# Single edits to a nanobody against a LytTR family protein

The target was a LytTR family DNA-binding domain-containing protein from Burkholderiales, possibly a single domain of it.

Target sequence: MPAHLVIADRDQTHVVRCADIEWLEAADNYVNIHLPGRSLLMRRTLAALLKDLGPAMVRTHRGAAVALGAVVAVRARAKGDATVILRSGAEVPCSRQHRAALIQSLQS

Starting nanobody (VHH), numbered sequentially along the chain: QVQLVESGGGLVQPGGRLRLSCAASGFTFSRYVMQWYRQSPGTERELVAAILPGNISTDYGDSVKGRFTISRDNAKTTVYLEMNSLKPEDTATYYCSASRLGKSYWGRGTQVTVSS

Co-folded model of the target and the binder:
């Protein structure tokens, strides 16, 4: 896992500590990188970014992944789905296909 | 129902300026990444610009950096594209897009033609 991501913006370069990433959200050609109190866009697929970041990040949905260290609760929903509650109060969907792996990762 | 309606396109001379608008309704606008794309006949759709919900982080396609500026007004649920120093190569249909959690919505587009 790299210690930092480097993200060029219009007039500056953002250096993001990977340990500060709370969750990731796919937005077409971008990942919306959710950090404490802010967000950044990175032109990357969610799948490719997850490979770079490694096992500290776990996919919860086709369009979302969470940092395991940020999870405070997993609330059940209908049909085996769940909502992941993060330390910031953010609520991230977890589809039933990803729920078992998420729970297993939290328990390790 | 989700709607994205682009406006502000037209015919302009090289070096000219245009401002595109995209009025959005039917979803929680303040939660979506908003984007502009463009497409000319016979080409693949090209990313022009993107902006986060907080109006904090933006990105631009290489061919438009320094000339175009994306902005948003969450109160008016509208995203804008300020287009300066227009070139014939900017001729295209411009589409507004809203994306969240791997799902995207698209407008019908507005035509921009840059010709002498």
């Amino acid at each position: 896992m790299p210690a930092h991501l480097v993200i060029a913006d219009r007039d500056q370069t953002h250096v993001v500590r990977c340990a500060d990433i709370e969750w990731l959200e796919a937005a077409d050609n971008y990942v919306n990188i959710h950090l404490p109190g802010r967000s950044l866009l990175m032109r990357r697929t969610l799948a490719a970014l997850l490979k770079d970041l490694g096992p500290a990040m776990v996919r919860t949905h086709r369009g979302a992944a969470v940092a395991l260290g940020a999870v405070v609760a997993v609330r059940a929903r209908a049909k085996g789905d769940a909502t992941v509650i993060l330390r910031s109060g953010a609520e991230v969907p977890c589809s039933r296909q990803h729920r078992a792996a998420l729970i297993q990762s939290l328990q390790s | 129902q989700v709607q994205l309606v682009e406006s502000g396109g037209g015919l302009v001379q090289p070096g000219g300026r245009l401002r595109l608008s995209c009025a959005a309704s039917g979803f929680t606008f303040s939660r979506y990444v908003m984007q502009w794309y463009r497409q000319s006949p016979g080409t693949e759709r090209e990313l022009v610009a993107a902006i986060l919900p907080g109006n904090i982080s933006t990105d631009y396609g290489d061919s438009v950096k320094g000339r175009f500026t994306i902005s948003r007004d969450n109160a008016k649920t509208t995203v804008y594209l300020e287009m300066n120093s227009l070139k014939p190569e900017d001729t295209a249909t411009y589409y507004c897009s809203a994306s969240r959690l791997g799902k995207s919505y698209w407008g019908r587009g507005t035509q921009v033609t840059v010709s002498s």

All structures and outcomes below are predictions from a structural model, plausible but never confirmed by measurement.

## 1. S104T

The S104T mutant, edited in the binder's CDR3, scored level with the starting design, which remained the current lead. Serine only grazed the target's loop residue D28, and threonine did the same. The position apparently had room for an extra methyl group but gained nothing from it.

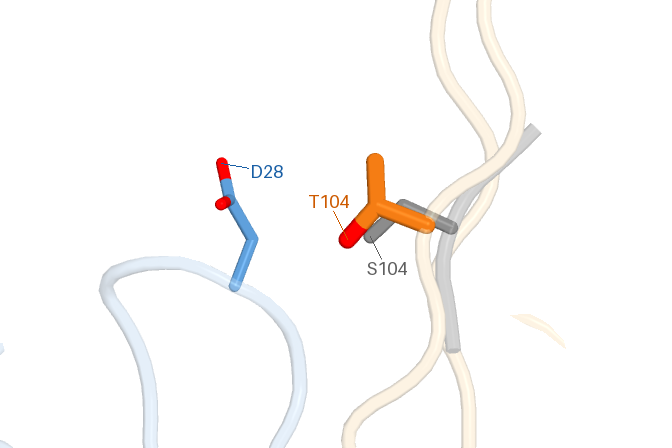
The S104T edit beside target D28, with the old side chain in gray, the new one in orange and target residues in blue. Here and below, any dashes link polar atoms that lie close in one sampled model; the text counts only contacts that most of the models share.

## 2. R100N

R100N, in CDR3, was expected to hurt and was not kept. Arginine had lain against the target's E25 and formed a salt bridge with it, whereas the shorter, neutral asparagine offered just a hydrogen bond. Elsewhere, binder Y60 lost its hydrogen bond to target R10. The result suggested that E25 was better served by a long, positively charged partner.

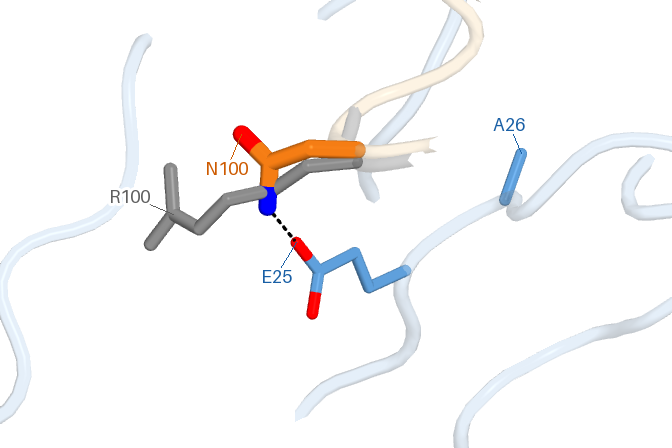
The R100N edit with target E25 and A26.

## 3. L101G

The CDR3 mutant L101G scored far below the current lead and was discarded. The leucine had rested against target E25 and P93, while its backbone hydrogen-bonded to E25 and to the backbone of A26. With glycine, the model could not place the binder reliably. The leucine side chain probably both buried surface and held the loop in position for those backbone bonds.

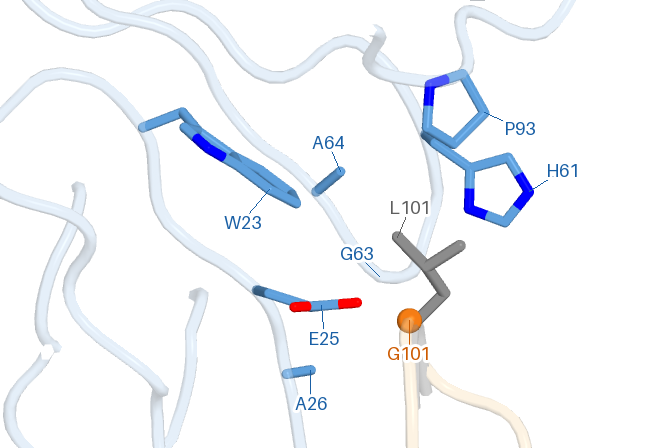
The L101G edit among target W23, E25, A26, H61, G63, A64 and P93.

## 4. K103Q

With K103Q in CDR3, the score was essentially unchanged, and the current lead stood. Lysine had brushed the target's R62, and glutamine made no lasting contact, so removing a positive charge near that arginine brought no evident benefit. The hydrogen bond from binder Y60 to target R10 disappeared again, this time without a penalty, suggesting that it mattered little.

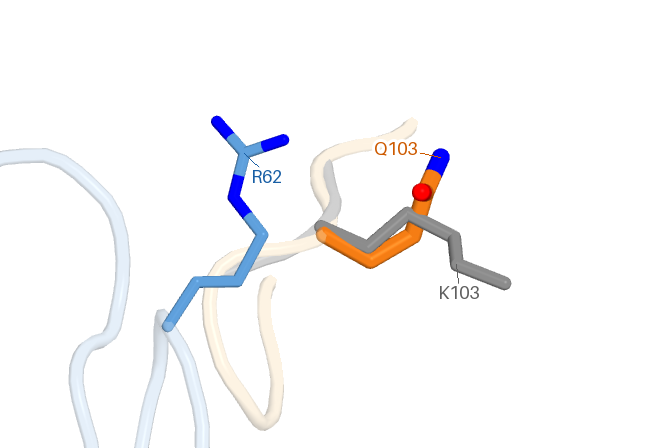
The K103Q edit near target R62.

## 5. P53A

The CDR2 edit P53A was expected neither to help nor to hurt, and was not adopted. Proline's faint contact with target N32 vanished with alanine, as did the bond between binder Y60 and target R10. Neither that contact nor the rigidity of the proline ring seemed necessary here.

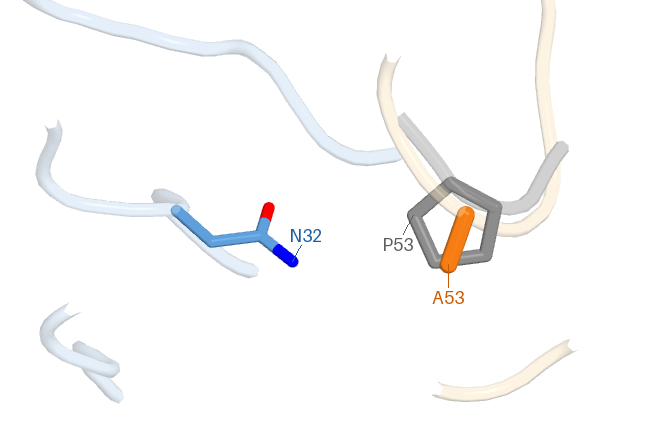
The P53A edit near target N32.

## 6. I51P

I51P, at the start of CDR2, scored below the current lead and was dropped. Both residues only skimmed target L41, but their neighbors shifted. Binder L52 lost its packing with target N32 and S39, and binder Y60 its bond to R10. In exchange, binder P53 settled against target S39 and binder S57 hydrogen-bonded to D9. Proline lacks an amide hydrogen and restricts the backbone, so the cost plausibly came from distorting the base of the loop.

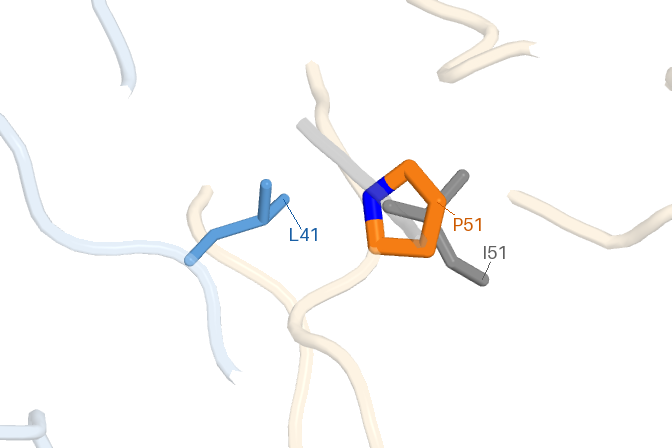
The S-shaped loop aside, this view shows the I51P edit beside target L41.

## 7. S57T

The CDR2 mutant S57T scored on a par with the current lead, which was retained. Serine lay at the fringe of target D9, S39, L40 and L41, and threonine stayed in light contact with S39 and L41. The added methyl group found no substantial packing.

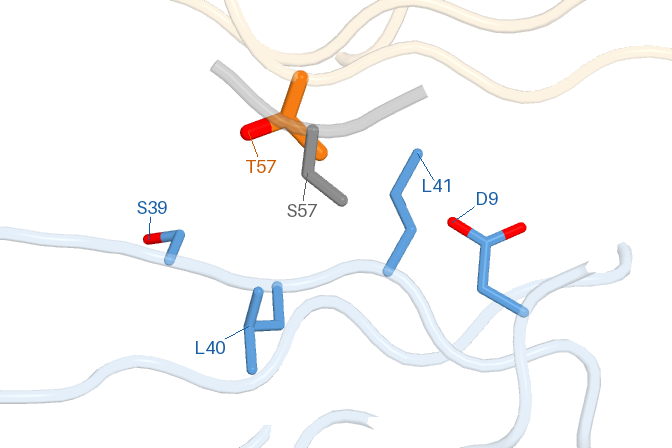
The S57T edit with target D9, S39, L40 and L41.

## 8. S97N

S97N, in CDR3, made no appreciable difference to the score and was not carried forward. Asparagine turned serine's marginal contact with target D28 into a hydrogen bond. Binder Q35 and S99 gained bonds to the backbone of target A27 and D28, respectively, and binder Y37 packed against N29. However, binder Y60 lost both its bond and its packing with target R10. The changes may have offset one another, and new hydrogen bonds often add little when they merely replace bonds to water.

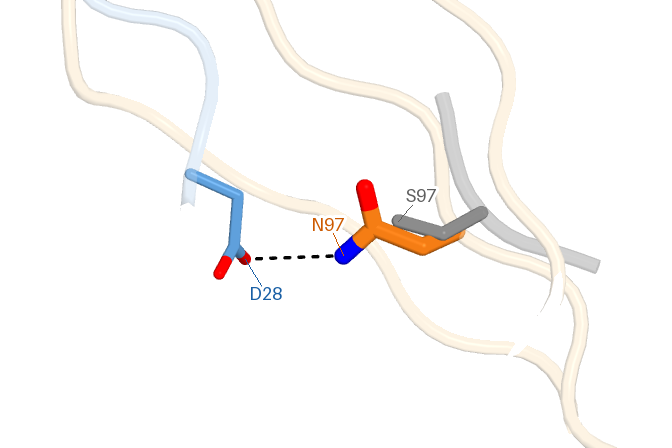
The S97N edit beside target D28.

## 9. G102F

The CDR3 edit G102F was expected to hurt severely and was rejected. Glycine's backbone had hydrogen-bonded to the backbone of target A26 and to R62. Phenylalanine pressed against A26, R62 and G63 but made neither bond, and binder L101 also lost its backbone bond to target E25. A new bond from the backbone of binder T58 to target D9 did not compensate. The ring probably kept the loop from approaching closely enough for its main chain to pair with the target.

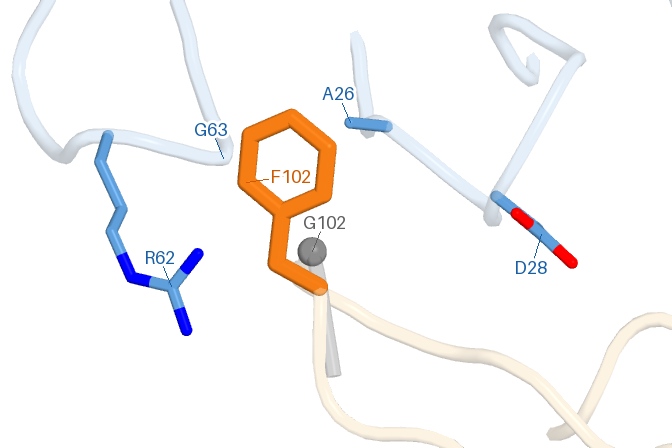
The G102F edit with target A26, D28, R62 and G63.

## 10. D59Y

The D59Y mutant, edited in CDR2, fell far below the current lead in score and was discarded. Aspartate had packed against and hydrogen-bonded to target Y30 while forming a salt bridge with R43. No dependable complex was predicted with tyrosine. The loss of negative charge, the bulk of the ring, or both could have been responsible.

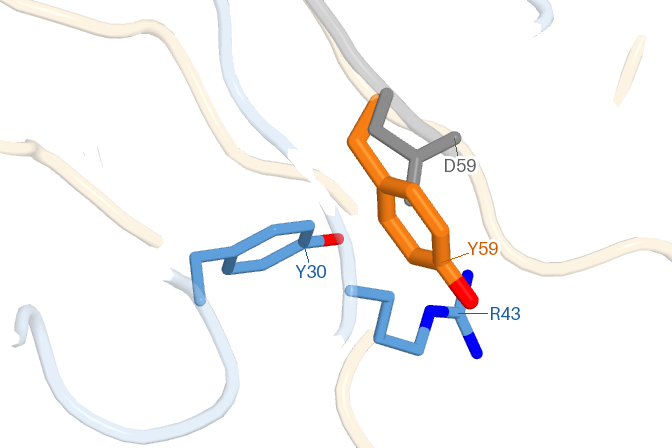
The D59Y edit, with the mutant overlaid on the current lead's pose, beside target Y30 and R43.

## 11. L52I

L52I, in CDR2, scored about the same as the current lead and did not replace it. Leucine had spanned target N32, S39, L40 and L41, whereas isoleucine retained only L41, and binder V33 took up packing against N32. Leucine's wider reach therefore appeared dispensable.

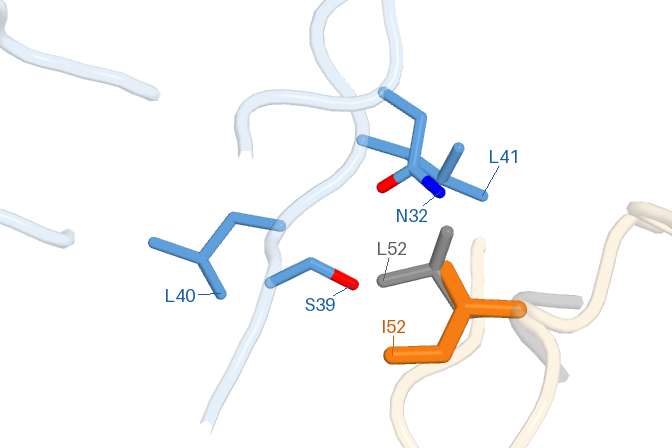
The L52I edit with target N32, S39, L40 and L41.

## 12. S104D

The CDR3 mutant S104D scored below the current lead and was set aside. Where serine had scarcely reached target D28, aspartate lay against it, bringing like charges together. Binder L52 also lost its packing with target S39. Since the similarly sized but neutral threonine had been tolerated, electrostatic repulsion was the likely cause.

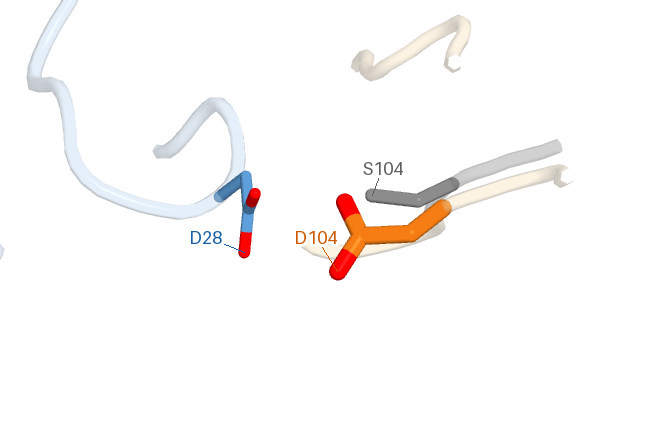
The S104D edit beside target D28.

## 13. S104F

S104F, at the same CDR3 position, was expected to hurt greatly and was not kept. Serine had made only a glancing contact with target D28, yet with phenylalanine the model found no convincing binding arrangement. Together with the threonine and aspartate mutants, this pointed to a confined site suited to a small, neutral residue. A position that contributed little could still lack room for a large side chain.

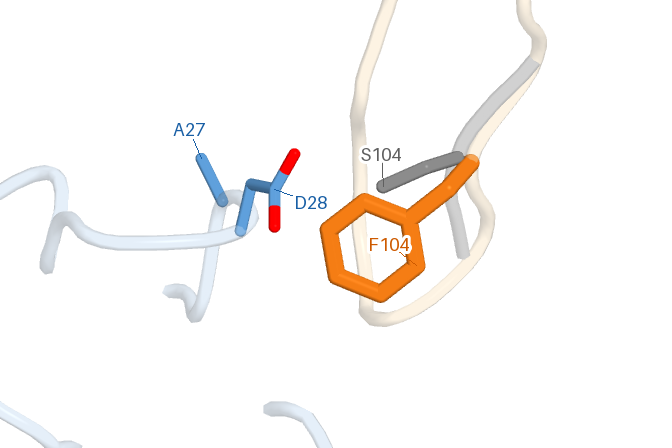
The S104F edit, with the mutant overlaid on the current lead's pose, beside target A27 and D28.

## 14. G54D

The CDR2 mutant G54D scored above the starting design and became the current lead. Glycine had made no persistent contact with the target, and aspartate only just reached its S39, while binder Y60 lost the bond to target R10. These contacts did not explain the gain. Replacing a flexible glycine may have steadied the loop, though that remained conjecture.

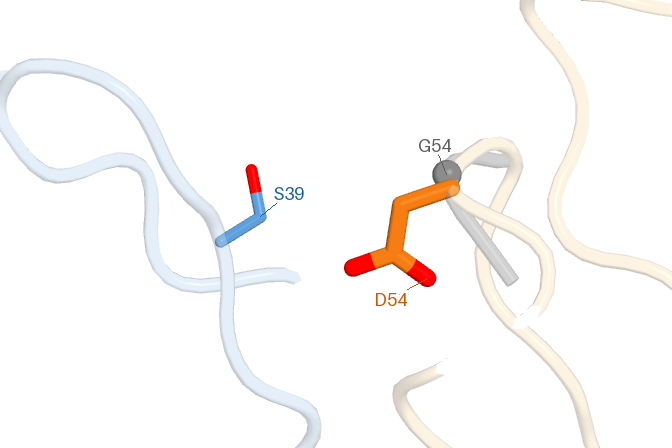
The G54D edit near target S39.

## 15. L101S

Added to G54D, the CDR3 edit L101S scored far below the current lead and was rejected. Leucine had supplied packing with target E25 and P93 and backbone bonds to E25 and A26, but the serine mutant could not be docked with any certainty. Serine, like glycine, had the main-chain groups for those bonds, so both outcomes implied a need for the large hydrophobic side chain.

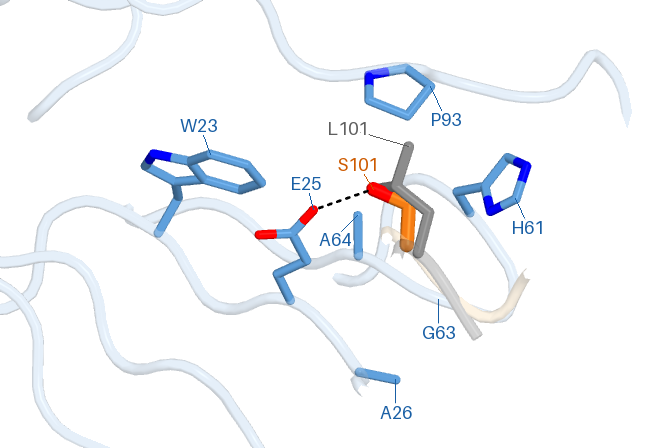
The L101S edit among target W23, E25, A26, H61, G63, A64 and P93.

## 16. S57M

S57M, in CDR2, left the score roughly where it was and was not adopted. In the current lead, serine hydrogen-bonded to the backbone of target S39. Methionine traded that bond for packing against D9, L40 and L41, while binder L52 lost its packing with target N32 and binder Y60 with R10. As with threonine, the position accepted a larger residue without net benefit.

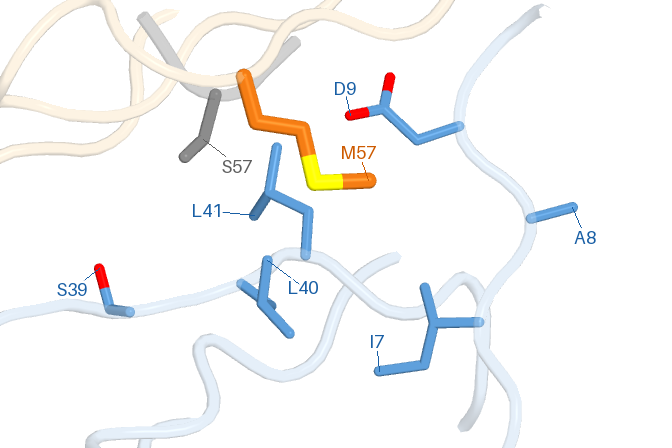
The S57M edit with target I7, A8, D9, S39, L40 and L41.

## 17. L52S

The CDR2 edit L52S was expected to help, and this mutant, which also carried G54D, became the current lead. Serine kept the packing with target L41 and gave up leucine's contacts with N32, S39 and L40. Its neighbors gained: binder D54 hydrogen-bonded to the backbone of target S39, and binder S57 packed against L40 and bonded to the backbone of L41. The smaller residue probably let CDR2 settle closer to this target strand, which the equally bulky isoleucine would not have allowed. Whether serine would have helped without D54 was not tested.

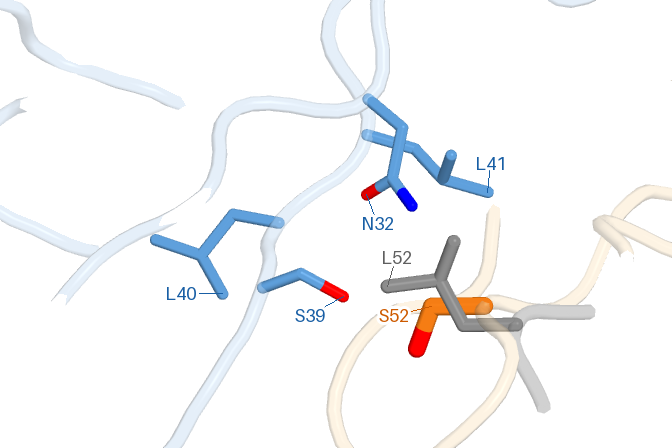
The L52S edit with target N32, S39, L40 and L41.

## 18. S99L

The CDR3 mutant S99L scored below the current lead and was dropped. Serine sat against target A27, and leucine extended that contact to D28. The extra packing placed a hydrophobic group against an acidic residue, where it may have displaced water or crowded the loop without offering a polar partner.

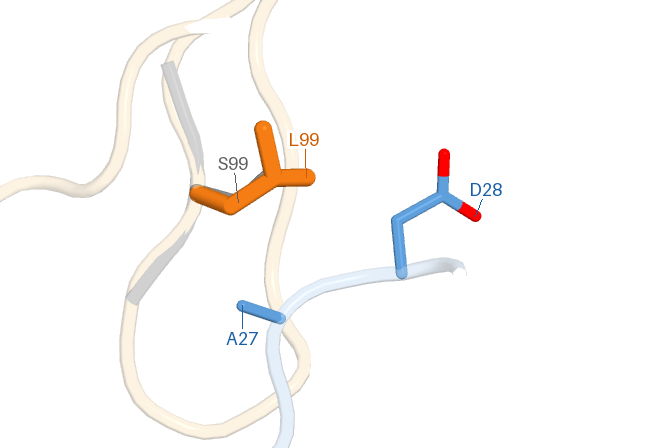
The S99L edit with target A27 and D28.

## Final design and the target's preferences

The best design carried G54D and L52S, scored far above the starting nanobody, and had a confidently predicted interface.

Final sequence: QVQLVESGGGLVQPGGRLRLSCAASGFTFSRYVMQWYRQSPGTERELVAAISPDNISTDYGDSVKGRFTISRDNAKTTVYLEMNSLKPEDTATYYCSASRLGKSYWGRGTQVTVSS

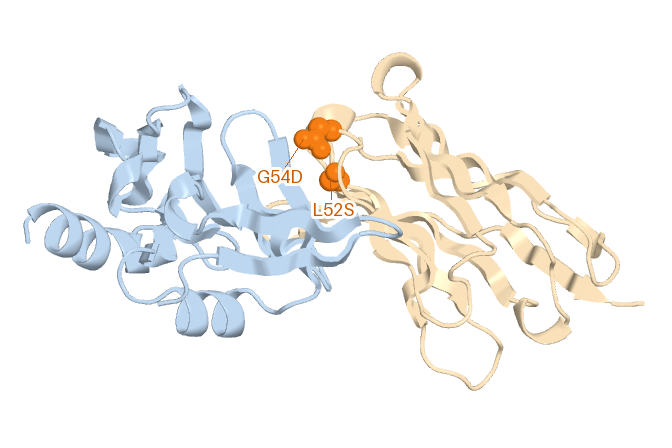
The whole final complex, with the target in pale blue, the binder in pale orange and the side chains that differ from the start as orange spheres.

The predictions favored a CDR3 held closely against the target strand bearing E25 and A26. This called for a positive residue at binder position 100 to pair with E25, a large hydrophobic residue such as leucine at 101 against W23, E25 and P93, and glycine at 102 for backbone bonds to A26 and R62. Small, uncharged residues were preferred at 99 and 104, near target A27 and D28.

In CDR2, the model favored aspartate at 59 to engage target Y30 and R43. Along the target's S39 to L41 strand, it preferred a small serine at 52 with aspartate at 54, an arrangement in which binder D54 and S57 bonded to the target backbone. Binder V33 (against A27, N32 and L41), Y37 (bonded to D28 and N29), and L47 and A50 (against Y30) also supported the final interface, although none was edited. Positions 53, 57, 97 and 103 tolerated the substitutions tried.

The predictions argued against shrinking L101, removing the charge at 100, placing aromatic rings at 59, 102 or 104, introducing proline at 51, and setting leucine at 99 or an acid at 104 beside target D28. Overall, they favored a close backbone fit and complementary charges over added bulk.